The target is thioredoxin from Actinomycetes.

Target sequence: MSTIDVTEDTFEATVSEGTVFVDAWASWCGPCRQFAPVYEKVSEAHPDVTFAKLDTEANQGLAAALEIQAIPTLMAFRDGILVFRNAGALPEAAFADLVDQVKALDMDEVRRQIEQQQAGE

Starting nanobody, numbered sequentially along the chain: QLQLQESGPGLVKPSETLSLTCTVSGGSSSSGLNQDGWIRQPPGKGLEWIGHIFLGDIAFYEPSLENRVTISVDTSKNQFSLKLSSVTAADTAVYYCARHNFYLNLEHRGQGTLVTVSS

This is the structural model for those sequences.
Amino acid sequence: MSTIDVTEDTFEATVSEGTVFVDAWASWCGPCRQFAPVYEKVSEAHPDVTFAKLDTEANQGLAAALEIQAIPTLMAFRDGILVFRNAGALPEAAFADLVDQVKALDMDEVRRQIEQQQAGE
Amino acid sequence: QLQLQESGPGLVKPSETLSLTCTVSGGSSSSGLNQDGWIRQPPGKGLEWIGHIFLGDIAFYEPSLENRVTISVDTSKNQFSLKLSSVTAADTAVYYCARHNFYLNLEHRGQGTLVTVSS
């Protein structure tokens, strides 16, 4: 599956289920343009993962709500839970490794830890 | 309770490698989603991010330091480390280690250790 564009109207639904990456970018951003082919190439190896692109110029309200202060910003979600965020691009091997590790997360354990923190403070 | 403690030499000669270790204790061994990293505060300046490592092997570094810095993890000892090569007086600072977890929305920081670069 190739990359998809997300907007203010589609973002919540896109990230709410499964494994989802979001590449926040803008056309004036040199490092974003350099990362784009890496993002697309890795997406072809993982058809079971959603690779979304968020054009921050076209979606300024969403970018502000997500507190994006630098681009590119890469985010990862598992079942609607933010599990990774970093400003900056990654080399291909590192991004491929990140995708594998995010897919391998034990989400039952993650949810259990969240429940324990909320209950035990 | 989770605690982070910096250790390493407080004095480093110019051109040598600054090496610090952060020991993490008192927390559960939760899998995989911690960002472990280093920040510093040079005398009279604000905090400067150095870098962090995610999932034990995916590292991100401040671009101006990228060619001199390595962060690594030893999970068997619950430690992570900083190596900053080719130091100068500009690298004199209080160095802090930190752990951040996105889905728990928690950050823990060590007490800091002064490293002075001087001949």

All structures and binding effects described here come from computation rather than experiment.

## Design 1: positions 57 and 58

In the nanobody's CDR2, aspartate 57 and isoleucine 58 both change to arginine. Asp57 hydrogen-bonds to target Gln101 and lies near the like-charged target Asp97, while Ile58 rests against target Leu98. The pair is predicted to diminish binding greatly, and no reliable binding position emerges. Any relief of charge repulsion may be outweighed by placing two long, charged side chains beside a hydrophobic contact.

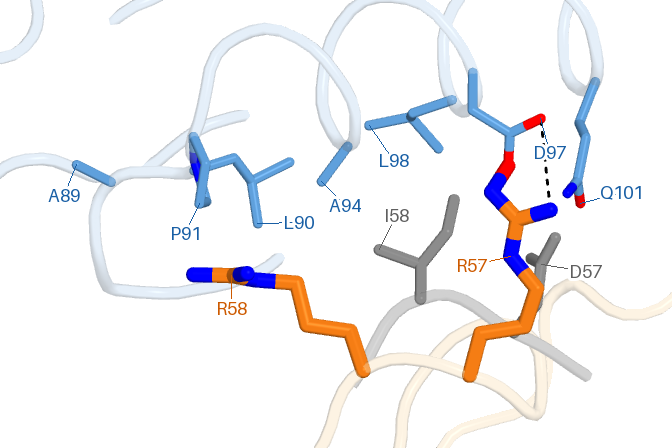
Aspartate 57 and isoleucine 58 to arginine near target Asp97, Leu98 and Gln101, with old side chains gray, new ones orange and target residues blue. Dashes in these pictures mark polar contacts in a single prediction; the text counts only contacts that most of the models share.

## Design 2: positions 30 and 54

The replacements are serine 30 to tyrosine in CDR1 and phenylalanine 54 to asparagine in CDR2. Ser30 grazes target Gln113, and Phe54 lies against target Phe84 and Leu98. Predicted binding diminishes, and the docking becomes uncertain. A polar amide probably suits that hydrophobic patch poorly, though the tyrosine may contribute.

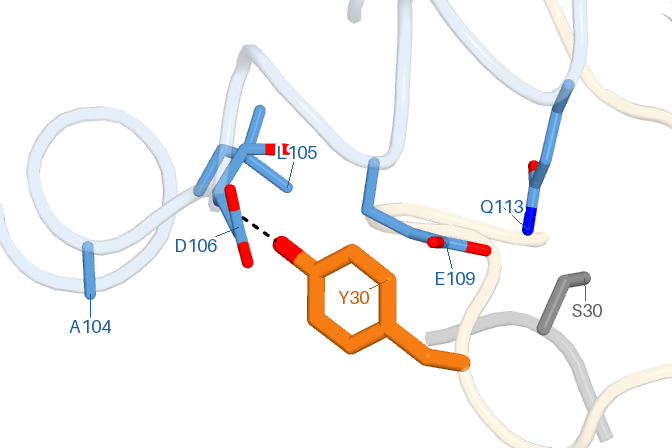
Serine 30 to tyrosine, near target Asp106, Glu109 and Gln113.

## Design 3: positions 52, 102 and 104

Histidine 52 to asparagine in CDR2 accompanies phenylalanine 102 to tryptophan and leucine 104 to threonine in CDR3. His52 hydrogen-bonds to target Asn86, and Phe102 covers target Val83, Phe84 and Arg85. Leu104 meets target Gln113, Ile114 and Gln117, with a backbone hydrogen bond to the last.

Binding is predicted to stay about the same, so the parent sequence stands. Asn52 keeps its hydrogen bond, and Trp102 adds target Leu82 and a bond to the Arg85 backbone. Thr104 loses Ile114 and the Gln117 bond, so gains and losses may cancel.

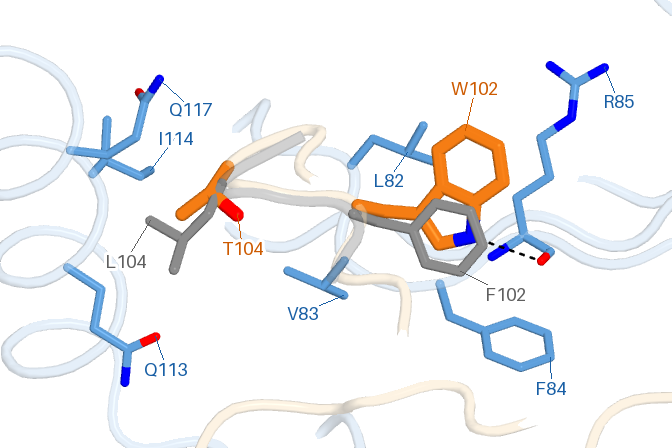
Phenylalanine 102 to tryptophan and leucine 104 to threonine, with target Leu82 through Arg85, Ile114 and Gln117.

## Design 4: positions 103 and 106

CDR3 takes tyrosine 103 to glutamine and leucine 106 to tyrosine. Tyr103 lies along a target helix at Val110, Gln113 and Ile114, hydrogen-bonding to Gln113, and Leu106 touches target Gln117. This design is predicted to diminish binding sharply. Without a dependable model of the complex, the cause stays open.

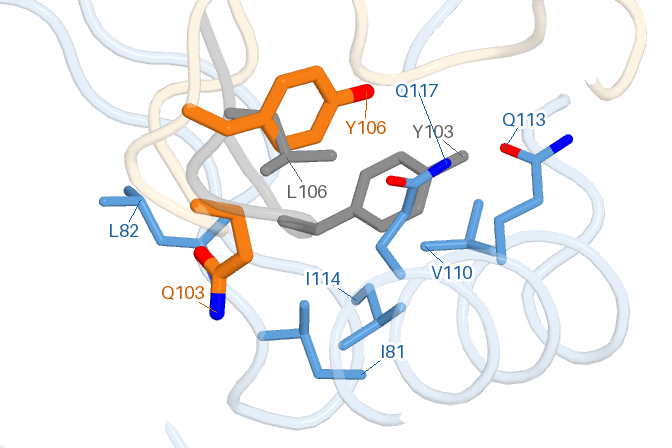
Tyrosine 103 to glutamine and leucine 106 to tyrosine, beside target Val110, Gln113 and Gln117.

## Design 5: serine at 103

Changing only tyrosine 103 to serine removes the ring from that target helix. The replacement is predicted to diminish binding, and the nanobody finds no settled placement. A short polar side chain may sit badly among the target's hydrophobic residues here.

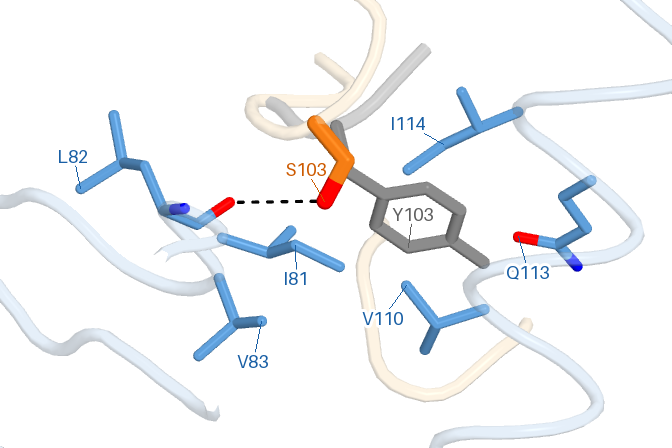
Tyrosine 103 to serine, near target Val110, Gln113 and Ile114.

## Design 6: alanine at 103

Tyrosine 103 to alanine removes the same ring from the helix, leaving a methyl group. This is predicted to boost binding, and the design becomes the parent sequence.

Ala103 makes a backbone-to-backbone hydrogen bond with Leu82 in a target strand. Nanobody Leu33, Gln35 and Ile58 gain contacts, while Phe102 and Leu104 give some up. A small residue plausibly lets the loop approach the strand. Size cannot be the whole story, given serine's result, so alanine's nonpolar character or backbone preferences may also matter.

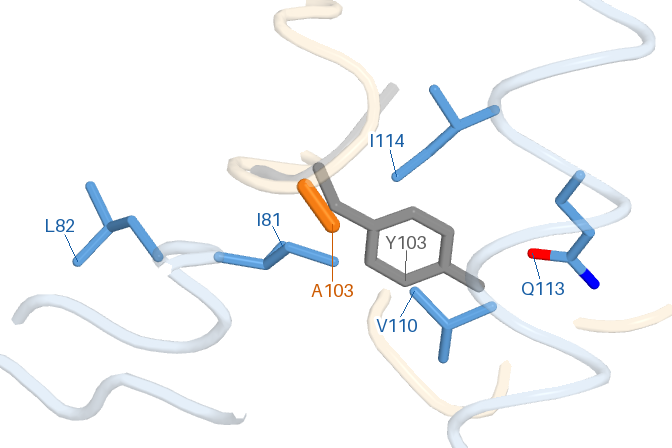
Tyrosine 103 to alanine, with target Leu82, Val110 and Ile114.

## Design 7: positions 29 and 31

CDR1 receives serine 29 to aspartate and serine 31 to asparagine. Neither serine touches the target consistently. Together the replacements are predicted to boost binding, and both carry forward. Asn31 reaches target Val110 and Gln113 while Asp29 makes no lasting contact, which suggests, without proving, that asparagine's longer reach helps.

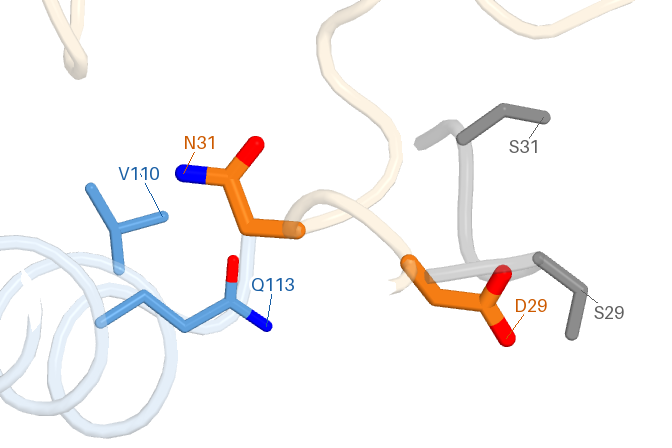
Serine 29 to aspartate and serine 31 to asparagine near target Val110 and Gln113, with the old nanobody laid onto the new pose.

## Design 8: positions 58 and 107

Isoleucine 58 to valine is paired with glutamate 107 to leucine in CDR3. Ile58 now touches target Asp97 and Leu98, whereas Glu107 has no stable partner on the target. The prediction is for diminished binding. Val58 keeps only Asp97, Leu107 adds no contact, and Asn31 loses target Val110. Reduced hydrophobic packing could be responsible, as could an indirect effect of Leu107.

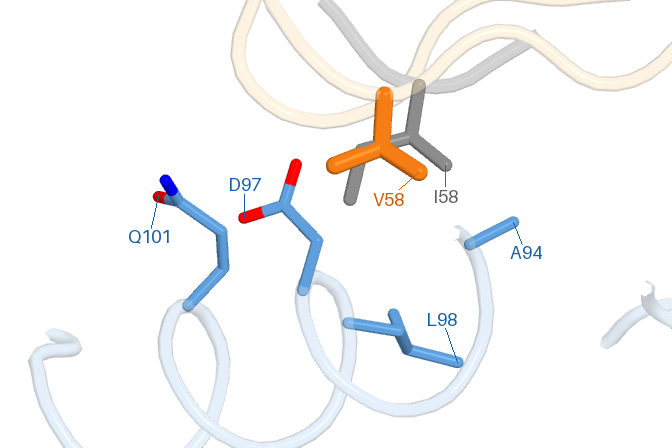
Isoleucine 58 to valine, beside target Asp97 and Leu98.

## Design 9: positions 32 and 58

Isoleucine 58 to valine, at the same Asp97 and Leu98 patch of the target, now comes with glycine 32 to valine at a CDR1 position lacking regular contact. Predicted binding diminishes markedly. Val58 retains both partners and Val32 reaches target Val110 and Gln113, but nanobody Asn31 and Leu55 lose contacts and Leu104 loses its hydrogen bond to target Gln117. The added bulk may unsettle the fit in this setting.

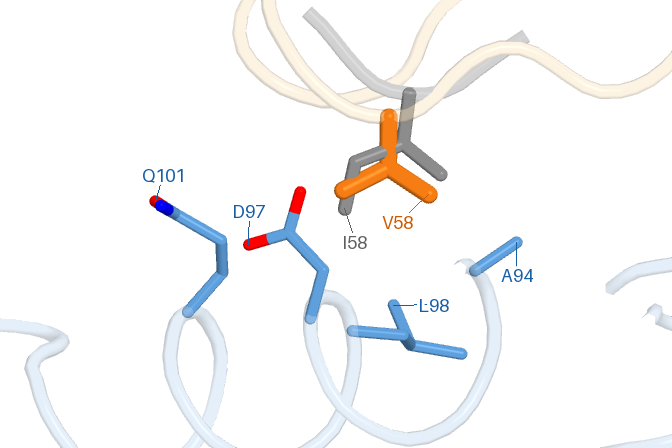
Isoleucine 58 to valine, with target Asp97, Leu98 and Gln101.

## Design 10: positions 32, 54 and 101

All three loops change: glycine 32 to valine, phenylalanine 54 to valine and asparagine 101 to valine. Only Phe54 has steady target partners, Phe84 and Leu98. The combination is predicted to boost binding and becomes the parent sequence.

The nanobody shifts on the target. Val54 keeps Phe84, Val32 skims target Leu105 and Gln113, and Val101 has no regular contact. Asn31 trades target Val110 for Asp106, hydrogen-bonding to its backbone, and Leu33 moves from target Val83 and Leu105 to Phe84. A smaller but still hydrophobic residue at 54 may permit this seating, although no replacement is tested alone.

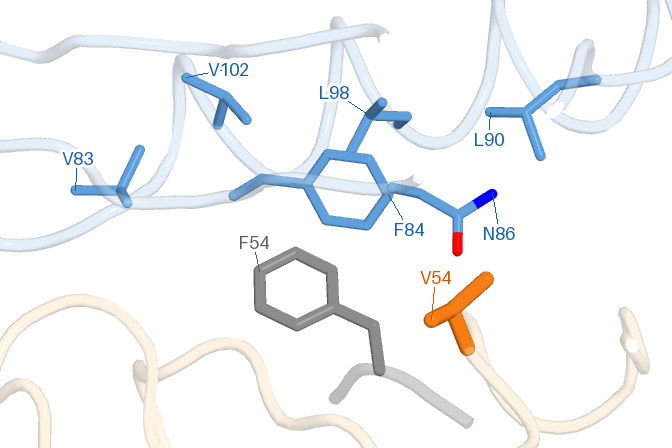
Phenylalanine 54 to valine, near target Phe84 and Leu98.

## Design 11: positions 28, 60 and 103

This design combines serine 28 to tyrosine, phenylalanine 60 to glutamine and alanine 103 to leucine. Ser28 brushes target Gln113, and Phe60 in CDR2 covers target Asn86, Gly88 and Leu90. Ala103 lightly touches target Ile81 through Val83, Val110 and Ile114. Binding is predicted to diminish greatly, with no trustworthy arrangement of the complex. Losing the ring at 60 and crowding 103 are both plausible causes.

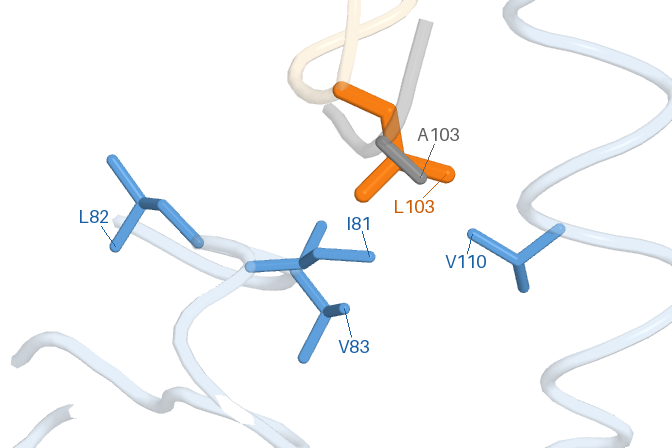
Alanine 103 to leucine, among target Ile81, Leu82, Val83 and Val110.

## Design 12: positions 103 and 106

The replacements are alanine 103 to methionine, between the target's strand and helix, and leucine 106 to glutamine, at the fringe of target Gln117. They are predicted to diminish binding severely. Met103 meets target Val110 and Gln113, Gln106 rests on Gln117, and Leu104 exchanges packing on Gln113 for Gln117. The longer side chain at 103 may displace the loop.

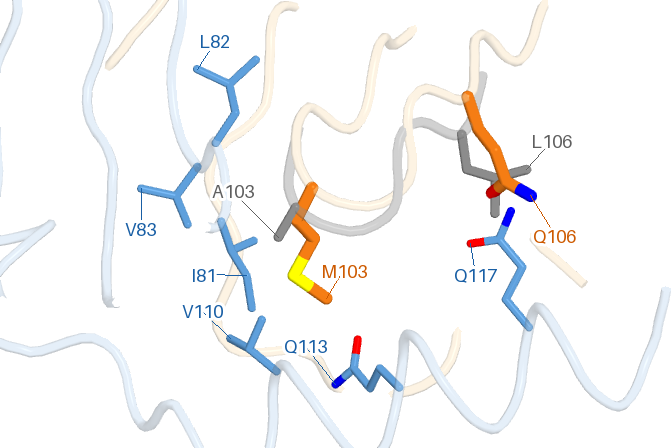
Alanine 103 to methionine and leucine 106 to glutamine, with target Val110, Gln113 and Gln117.

## Design 13: positions 54, 58 and 106

Valine 54 to isoleucine, isoleucine 58 to valine and leucine 106 to lysine alter residues touching target Phe84, Ala94 and, faintly, Gln117, respectively. Predicted binding is essentially unchanged, and the parent sequence stays. Ile54 adds target Asn86, Val58 only grazes target Leu90 and Ala94, and Lys106 remains peripheral. These modest changes appear tolerated together.

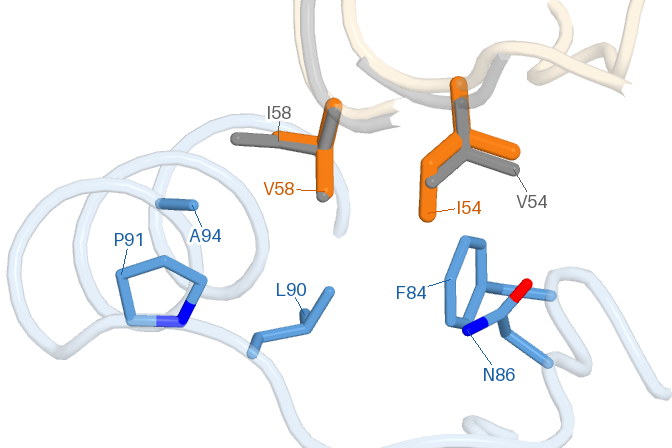
Valine 54 to isoleucine and isoleucine 58 to valine, near target Phe84, Asn86, Leu90 and Ala94.

## Design 14: positions 34 and 58

Asparagine 34 to tyrosine in CDR1 joins isoleucine 58 to valine. Asn34 has no persistent target contact, and Ile58 sits against target Ala94. The pair is predicted to boost binding, and both enter the parent sequence. Val58 now rests on target Leu90, while Tyr34 gains no partner. The contacts do not readily explain the gain, especially given valine's mixed history at 58.

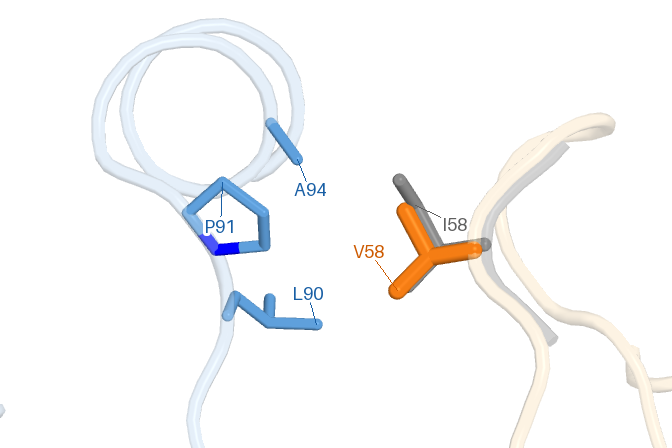
Isoleucine 58 to valine, beside target Leu90, Pro91 and Ala94.

## Design 15: positions 60 and 102

Two rings are exchanged: phenylalanine 60 to methionine and phenylalanine 102 to leucine. The first covers target Asn86, Gly88 and Leu90, the second target Val83 through Arg85. Predicted binding diminishes steeply. Met60 only skims target Asn86 through Ala89, Leu102 loses Val83, and nanobody Leu55 and Val58 lose packing. Broad rings probably cover this strand and loop better than aliphatic chains do.

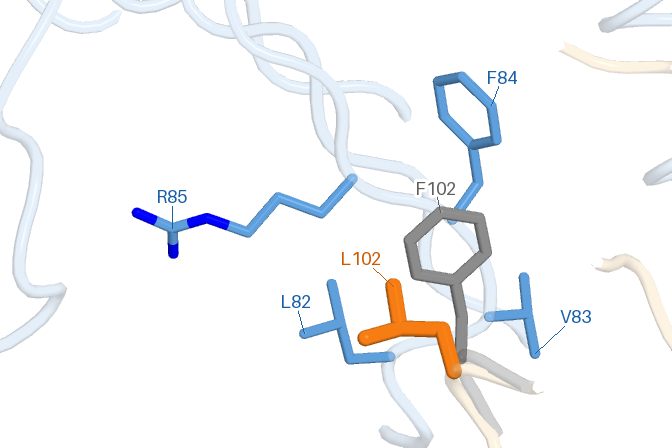
Phenylalanine 102 to leucine, against target Leu82 through Arg85.

## Design 16: positions 31, 103 and 106

Asparagine 31 to serine comes with alanine 103 to proline and leucine 106 to lysine. Asn31 engages target Asp106 and Glu109, Ala103 touches target Val83, and nanobody Leu106 grazes target Gln117. This set is predicted to diminish binding. Ser31 keeps only Glu109, Pro103 moves to target Val110, and Lys106 stays marginal. The lost hydrogen bond to target Asp106 may matter, as may proline's constrained backbone.

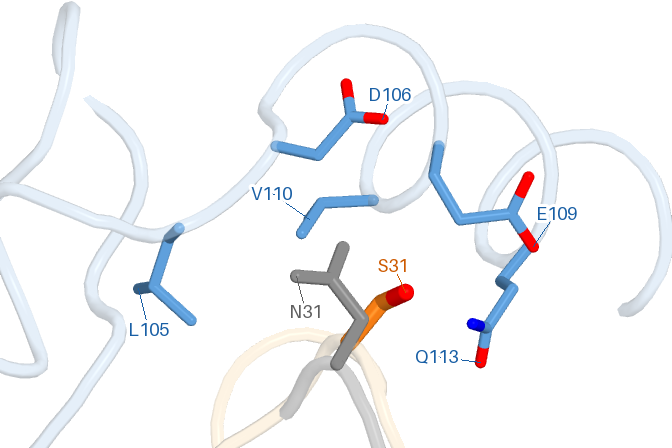
Asparagine 31 to serine, near target Asp106 and Glu109.

## Design 17: positions 31 and 103

Asparagine 31 to serine, beside target Asp106 and Glu109, is now paired with alanine 103 to tyrosine, beside target Val83. Diminished binding is predicted. Tyr103 regains its original helix contacts and hydrogen bond, but Ser31 merely brushes target Leu105. The restored packing apparently does not repay what Asn31 and Ala103 provide.

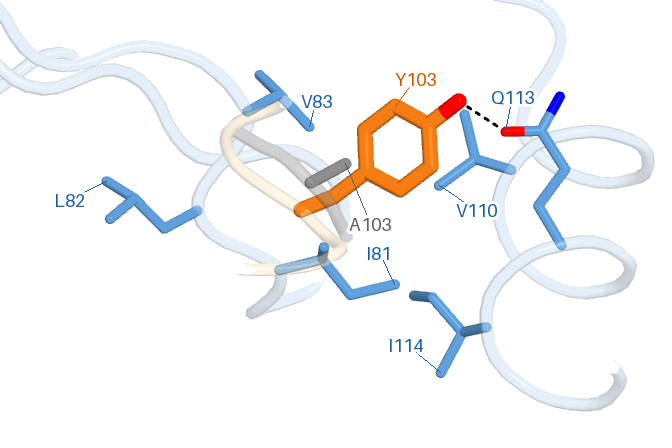
Alanine 103 to tyrosine, with target Val83, Val110, Gln113 and Ile114.

## Design 18: positions 60 and 106

The replacements are phenylalanine 60 to histidine, over target Asn86, Gly88 and Leu90, and leucine 106 to tyrosine, near target Gln117. They are predicted to diminish binding greatly. His60 hydrogen-bonds to Asn86 but leaves Gly88 and Leu90, and nanobody His52 loses its own Asn86 bond. Tyr106 hardly engages, so the more polar ring at 60 is the likelier cause.

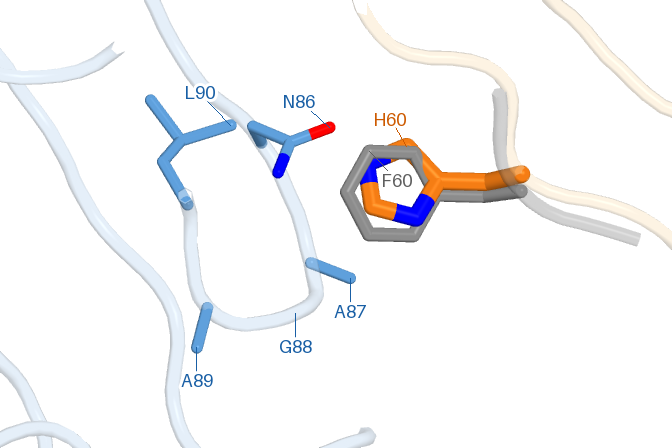
Phenylalanine 60 to histidine, beside target Asn86, Gly88 and Leu90.

## What the target favors

The best sequence is design 14, predicted to bind far better than the start. It carries Asp29, Asn31, Val32, Tyr34, Val54, Val58, Val101 and Ala103.

Final nanobody: QLQLQESGPGLVKPSETLSLTCTVSGGSDSNVLYQDGWIRQPPGKGLEWIGHIVLGDVAFYEPSLENRVTISVDTSKNQFSLKLSSVTAADTAVYYCARHVFALNLEHRGQGTLVTVSS

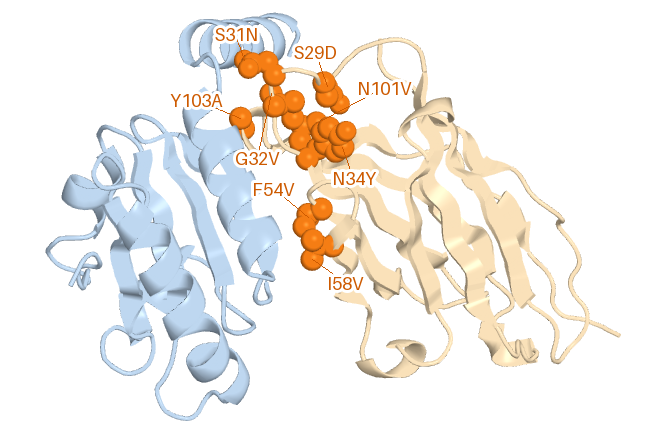
The whole final complex, with the target pale blue, the nanobody pale orange and side chains that differ from the start as orange spheres.

The predictions favor hydrophobic cover for the target from Val83 to Leu90. That means aromatic rings at nanobody positions 60 and 102 and aliphatic side chains at 33, 54 and 58, with a hydrogen-bonding residue at 52 for target Asn86. Around this core, Asn31 bonds to the backbone of target Asp106, while Leu55 and Leu104 lie against the target's helices.

Alanine at 103 is the only gain traced to a single replacement, and the other preferences rest on combined changes or modelled contacts. The predictions argue against polar or bulky residues at 103, a polar residue at 54, shortening Asn31, arginines at 57 and 58, and giving up the phenylalanine at 60.